User: A tryptophan sits in a helix at this site, near a cluster of acidic residues. What is the protein, and what is the binder?

Advisor: The target is a DUF6894 family protein from Microvirga massiliensis, and the binder is a nanobody. Every structure and effect on binding here is computed, not measured.

User: These are the sequences, numbered sequentially rather than by an antibody scheme.

Target: MARYFFHLFGGPDVILDEDGIEIGDFEEARTEVKRTIGQLQCEDPAEASKWKGWNLEVVDRFGKVALSISLDEKPERLHSARPQL

Starting binder: QVKLEESGGGSVQTGGSLRLTCAASGRTSSIYRMGWFRQAPGKEREFVSGINRSGSYTGYADSVKGRFTISRDNAKNTVDLQMNSLKPEDTAIYYCAASPFPLNSSREEIFSYWGQGTQVTVSS

In silico complex, binder last:
């Protein structure tokens, strides 16, 4: 278990995670966060557009960045043989 | 596409209890954190409590710590706020809110979806 902080950065604007979250399986948490943001972008583009230019940065208790996700970008299926991802 | 509906509001005496329920429907897969805000007459809306999808990470405003308990039932897509030891200062419209982001923040900006609110009135 390690504590991580999930900060939002939008150029000069910042929304800090004040308390952090205890995470036992970081890779599982990383996958879930990416999935949830991707679903926001696909399913509610009007709301997602409010976050253009923002990043979600996940930092450990020492301030080291463990993950940075752009809220502008999502996985894009190009030339996929499968009907859904 | 996310719809939030609050219930359980009403009137009680000082020292009483109420349980609020928020039901989420629609495209709920984009919801990570749910919470409650309240707005008293003539005041700005303020954070009351929040809970992550797992139910392991809860937050409370200082004014309600020890009196209010938030819980989440993912099978029902509901979030409850058990409010005990109610005071006249708790009188407000209580709003359910939802965020796609996991961060523990009281900032309204991270909450993308809002209910219409339910009135809680605590009399002396």
């Amino acid at each position: 278990m390690a504590r991580y902080f999930f900060h939002l950065f939008g150029g000069p604007d910042v929304i800090l995670d004040e308390d952090g979250i205890e995470i036992g399986d970081f890779e599982e948490a990383r996958t879930e966060v990416k999935r949830t943001i991707g679903q926001l972008q696909c399913e509610d583009p009007a709301e997602a557009s409010k976050w253009k230019g923002w990043n979600l940065e996940v930092v450990d208790r020492f301030g080291k960045v463990a993950l940075s996700i752009s809220l502008d970008e999502k996985p894009e299926r190009l030339h996929s043989a499968r009907p859904q991802l | 596409q996310v719809k939030l509906e609050e219930s359980g509001g009403g009137s009680v005496q000082t020292g009483g209890s109420l349980r609020l329920t928020c039901a989420a429907s629609g495209r709920t897969s984009s919801i990570y954190r749910m919470g409650w805000f309240r707005q008293a007459p003539g005041k700005e809306r303020e954070f009351v409590s929040g809970i992550n999808r797992s139910g392991s990470y809860t937050g409370y405003a200082d004014s309600v710590k020890g009196r209010f308990t938030i819980s989440r039932d993912n099978a029902k897509n509901t979030v409850d706020l058990q409010m005990n030891s109610l005071k006249p200062e708790d009188t407000a419209i209580y709003y359910c809110a939802a965020s796609p982001f996991p961060l523990n923040s009281s900032r309204e900006e991270i909450f993308s979806y809002w209910g219409q609110g339910t009135q809680v009135t605590v009399s002396s």

Each candidate mutates the template, meaning the best binder so far. Does P100N, in CDR3, make it a weaker binder?

Advisor: No, predicted binding is about the same. Proline and asparagine both rest against target L40, so that contact apparently doesn't need the ring. The template stays.

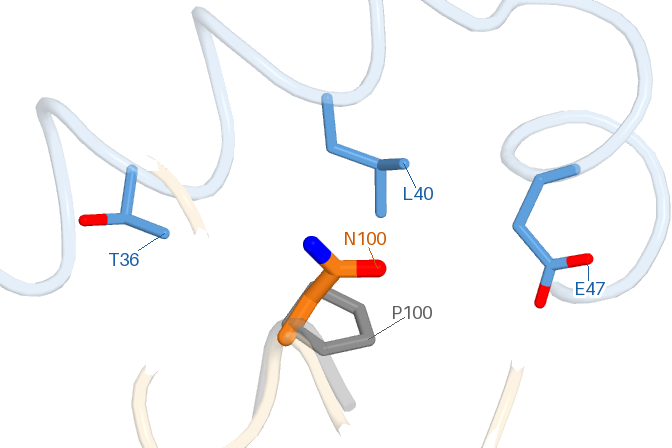
P100N near target T36, L40 and E47, with the old side chain gray, the new one orange and target residues blue. Here and below, any dashes link polar atoms that lie close in one sampled model; only those that persist from model to model count as bonds in the text.

User: Does Y57F with L103F weaken or strengthen the association?

Advisor: It weakens it greatly in the model, leaving no reliable pose. Binder Y57, in CDR2, hydrogen-bonds to the target's E22 backbone, while L103, in CDR3, nestles against target F6, L8, I15 and D17. Losing the hydroxyl or crowding that patch could be responsible.

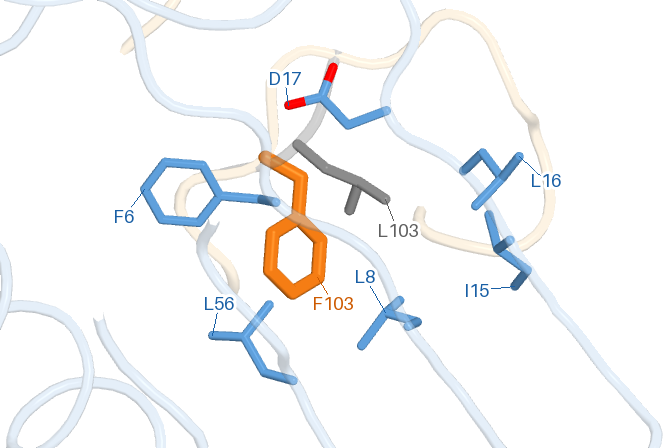
L103F near target F6, L8, I15 and D17.

User: What's Y32N, in CDR1, likely to do to binding?

Advisor: Likely nothing. The tyrosine lies against target E32 and T36, and asparagine makes no lasting contact, so the ring seems dispensable in this template, which stays.

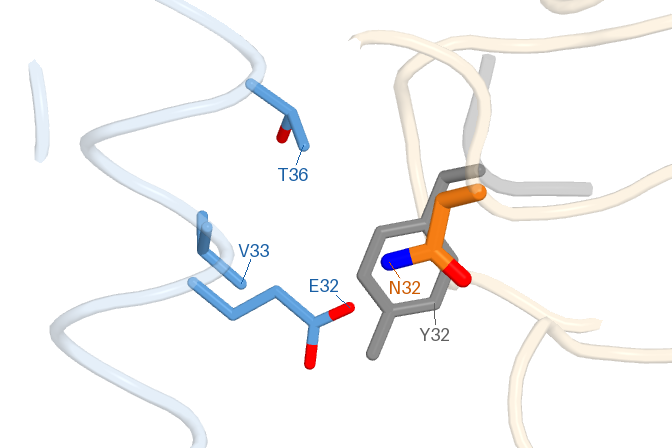
Y32N near target E32, V33 and T36.

User: Is S30T, also in CDR1, predicted to be the better binder?

Advisor: No, comparable. Both small side chains touch target L40. Binder F101 picks up target I37, but that brings no evident benefit, and the mutation isn't kept.

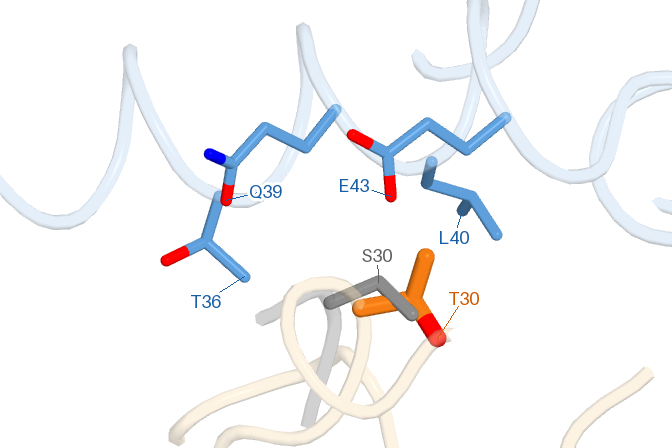
S30T near target Q39, L40 and E43.

User: Do S30I and E109F together make a weaker binder?

Advisor: Yes, far weaker by prediction, with no dependable placement. Binder S30 meets target L40, and E109, in CDR3, only grazes target I15 and W51. Hydrophobic neighbors apparently don't guarantee that larger hydrophobic side chains will fit.

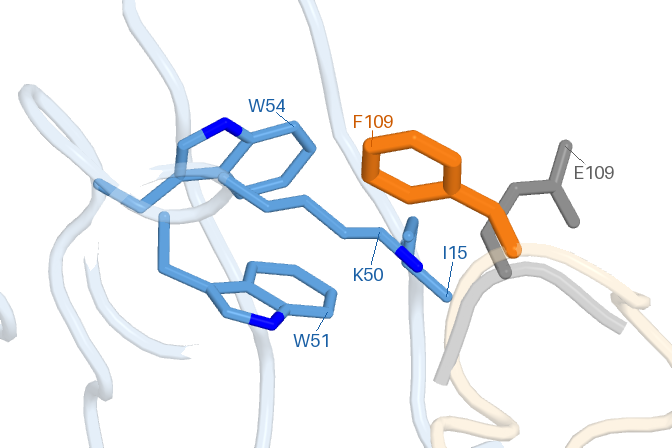
E109F near target I15, K50 and W51.

User: Does R27E, in CDR1, weaken or strengthen the association?

Advisor: It is predicted to strengthen it, and this becomes the template. The contacts don't explain why: arginine lies against target E43, and glutamate puts a like charge there. Elsewhere, binder Y57 shifts from target I21 to D19, and P100 eases off target L40.

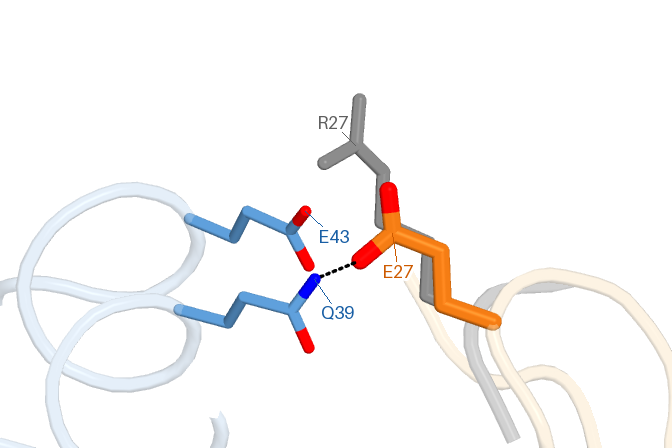
R27E near target Q39 and E43, with the old binder laid onto the new pose.

User: What are S30G and L103N likely to do?

Advisor: Likely diminish binding, so neither is kept. Binder S30 now hydrogen-bonds to target Q39, and glycine does so through its backbone. N103 bonds to the backbone of target F6 and I15, but binder N104 loses its backbone bond to target E18. Polar bonds may be poor compensation for leucine's hydrophobic packing, though glycine could also contribute.

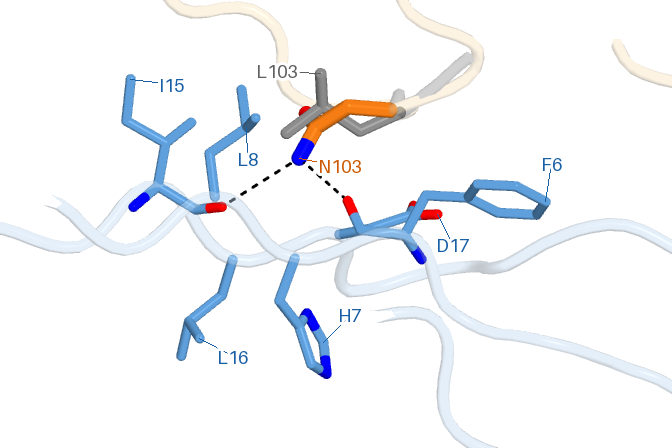
L103N near target F6, L8, I15 and D17.

User: Is S30R with P100R predicted to be better?

Advisor: Yes, and it becomes the template. Binder R30 trades serine's hydrogen bond for packing on target Q39 and a salt bridge to E43. Where proline only brushes target T36 and L40, R100 lies along them and forms salt bridges to D44 and E47. Long, positive side chains plausibly suit this acidic surface, outweighing losses such as binder R53's bridge to target E32. Neither arginine is added alone, so they share the credit.

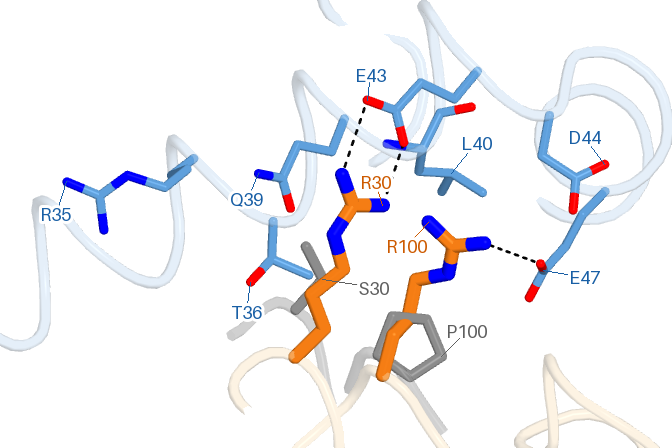
S30R and P100R near target Q39, L40, E43, D44 and E47.

User: Do R33L and P102L make a weaker binder?

Advisor: No, a stronger one in the model, and both enter the template. Position 33, in CDR1, has no persistent target contact either way. In CDR3, leucine touches target F6 and I21 as proline does, perhaps more snugly. Binder Y32 gains target I21, R53 regains its bridge to target E32, and N104 bonds again to the target's G20 backbone. Either mutation could drive this.

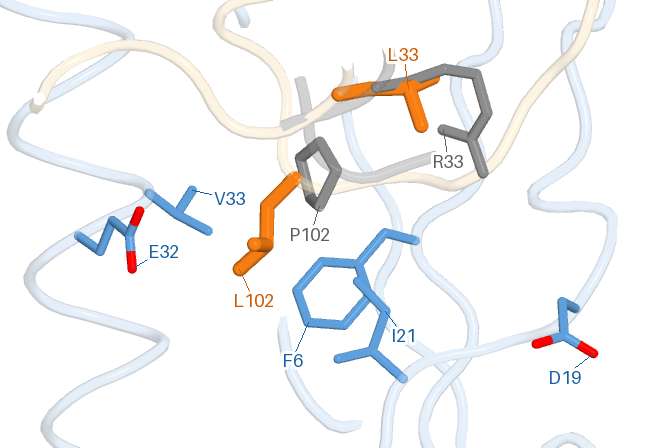
P102L and R33L near target F6, I21, E32 and V33.

User: Does S106K, in CDR3, weaken or strengthen the association?

Advisor: It sharply weakens the predicted association, and the pose becomes uncertain. Serine only skims target E18, so contacts don't explain this. The loop may need a small residue here, even beside an acid.

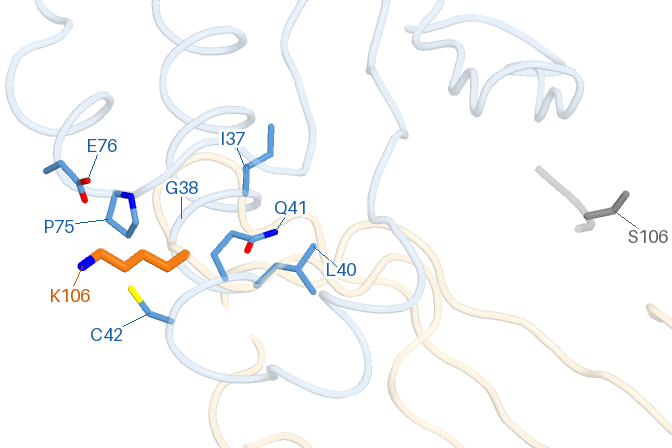
S106K laid onto the earlier design's pose, with target L40, Q41 and E76 drawn.

User: What are Y57R and L102E likely to do?

Advisor: Likely diminish binding severely, with no trustworthy pose. Binder Y57 rests on target D19, and L102 on target F6 and I21. Burying glutamate against those hydrophobic residues is a plausible cost, but the arginine can't be cleared.

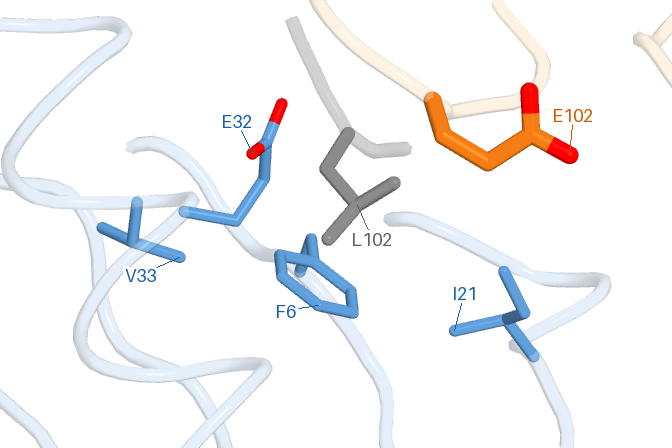
L102E near target F6, I21 and V33.

User: Is R30S with Y32N predicted to be better?

Advisor: No, much worse. Serine gives up the bridge to target E43, and asparagine loses target I21. Binder R100 turns to target E43, abandoning D44 and E47. Since Y32N is neutral earlier, losing R30 is suspect, but the tyrosine now has a different partner and may matter too.

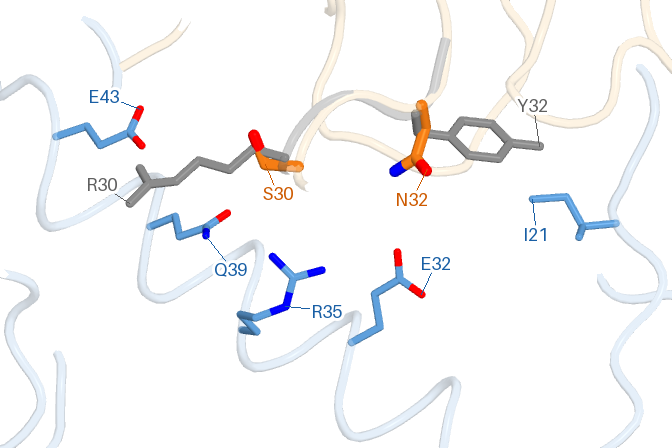
R30S and Y32N near target I21, E32, Q39 and E43.

User: Does N104R, in CDR3, make a weaker binder?

Advisor: Yes, far weaker in the prediction, with no settled pose. Asparagine fits along the target's loop, hydrogen-bonding through its backbone to D17 and E18, touching D19 and bonding to the G20 backbone. This close fit seems to matter more than offering the acids a positive charge.

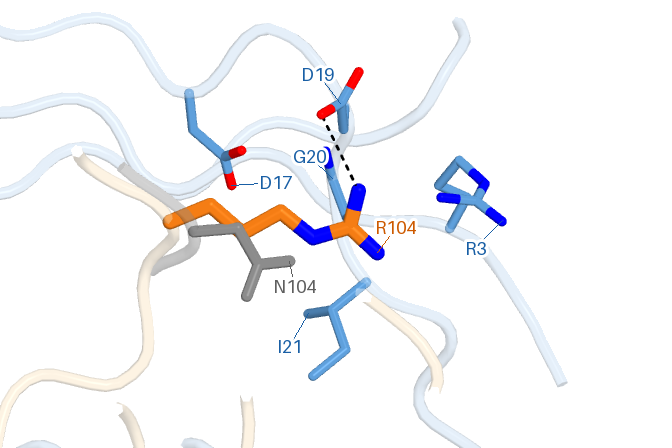
N104R near target D17, D19 and G20.

User: Does N104F with S106L weaken or strengthen the association?

Advisor: It weakens it heavily in the model, which can't place the binder reliably. Phenylalanine lacks asparagine's hydrogen-bonding amide, and leucine adds bulk where serine hardly reaches target E18. Either could disturb the fit against that loop.

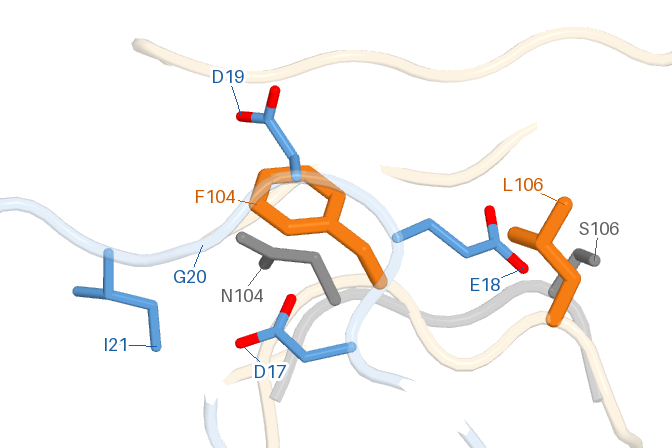
N104F and S106L laid onto the earlier design's pose, near target D17, E18 and G20.

User: What are R100V and L102V likely to do?

Advisor: Likely diminish binding greatly, leaving the pose unresolved. Valine can't reproduce R100's bridges to target D44 and E47, and at 102 it may reach target F6 and I21 less well than leucine.

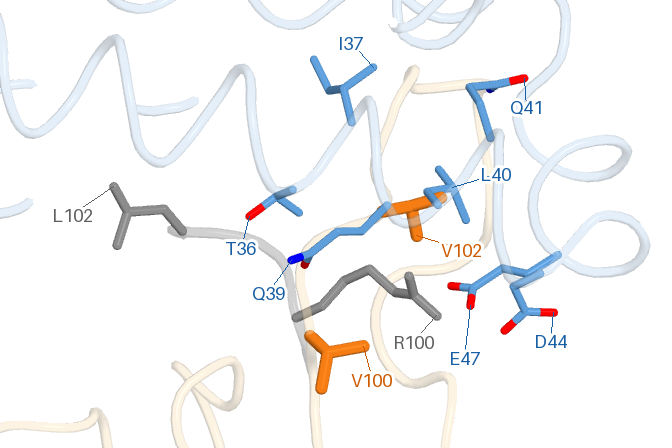
R100V and L102V laid onto the earlier design's pose, with target T36, L40, D44 and E47 drawn.

User: Is R30I with L103F predicted to be better?

Advisor: No, far worse, with no credible pose. Isoleucine removes the charge that pairs with target E43, and phenylalanine may crowd target F6, L8 and D17. Both candidates carrying L103F fare badly, though each has another mutation.

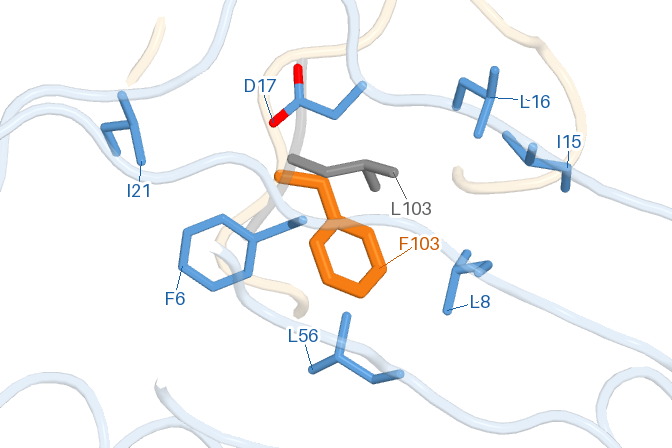
L103F near target F6, L8, D17 and I21.

User: Do N104V and S112F make a weaker binder?

Advisor: Yes, much weaker as modelled, and the placement is unreliable. Valine is compact but has no amide for the target's loop, while phenylalanine removes the hydroxyl with which S112, in CDR3, bonds to target E47. Either loss could matter.

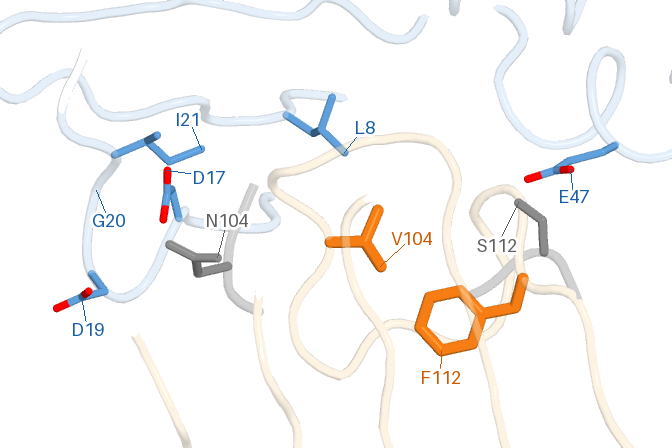
N104V and S112F laid onto the earlier design's pose, near target D17, G20 and E47.

User: Does Y32L with F101H weaken or strengthen the association?

Advisor: It is predicted to weaken it greatly, with no firm pose. Binder Y32 touches target I21, and F101, in CDR3, packs against the target's tryptophan, W51, and L71. Histidine may be too polar for that spot, though its effect isn't isolated.

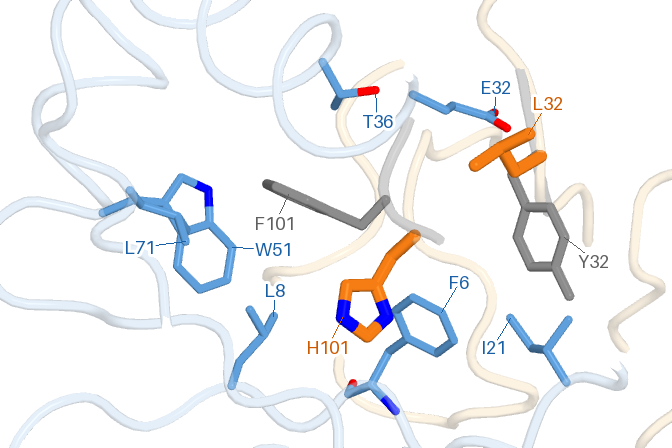
Y32L and F101H laid onto the earlier design's pose, near target I21, W51 and L71.

User: What are N104Y and S112D likely to do?

Advisor: Likely diminish binding drastically, again without a clear pose. Tyrosine can hydrogen-bond but is much bulkier than asparagine, and aspartate puts a negative charge where serine bonds to target E47.

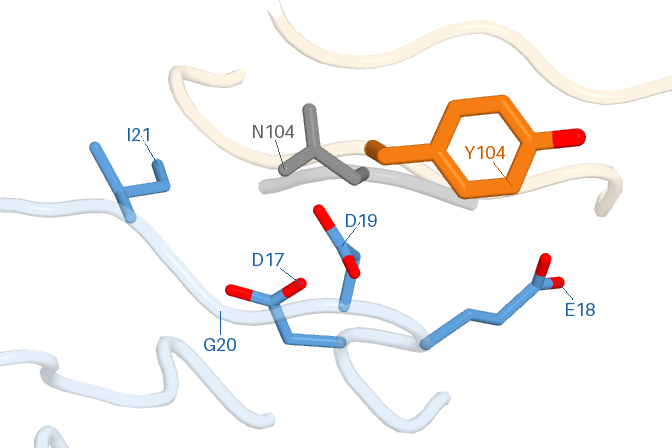
N104Y laid onto the earlier design's pose, near target D17, E18 and G20.

User: Which binder is best overall?

Advisor: The template carrying R27E, S30R, R33L, P100R and P102L. It is predicted to bind far better than the start, with a confidently modelled interface.

Final binder: QVKLEESGGGSVQTGGSLRLTCAASGETSRIYLMGWFRQAPGKEREFVSGINRSGSYTGYADSVKGRFTISRDNAKNTVDLQMNSLKPEDTAIYYCAASRFLLNSSREEIFSYWGQGTQVTVSS

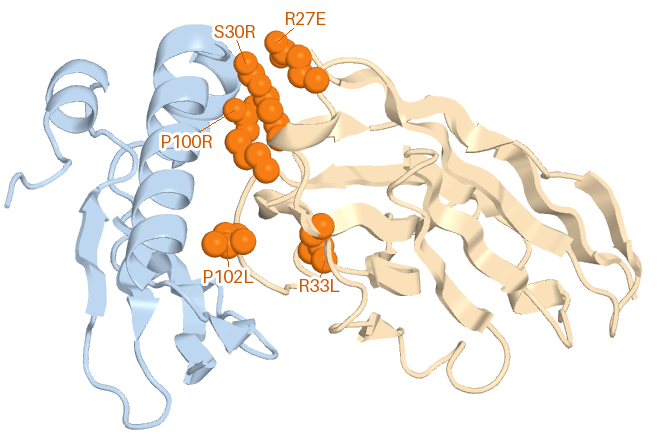
The whole final complex, target pale blue and binder pale orange, with side chains that differ from the start as orange spheres.

User: So what does this target want from a binder?

Advisor: The predictions favor a hydrophobic stretch in CDR3: F101 against target W51 and L71, L102 against target F6 and I21, and L103 against target F6 and L8. Next to it they favor asparagine at 104, fitted to the target's D17 to G20 loop; every candidate replacing it fares far worse.

For target E43, D44 and E47, they favor arginines at binder 30 and 100, with S112 bonding to E47. Glutamate at 27 is preferred to arginine, for reasons the contacts don't reveal.

They disfavor arginine at 104 and lysine at 106, so positive charge doesn't help everywhere. On less certain evidence from paired mutations, they also argue against polar residues at 101 to 103, valine at 102, phenylalanine at 103, and bulky or acidic residues at 112.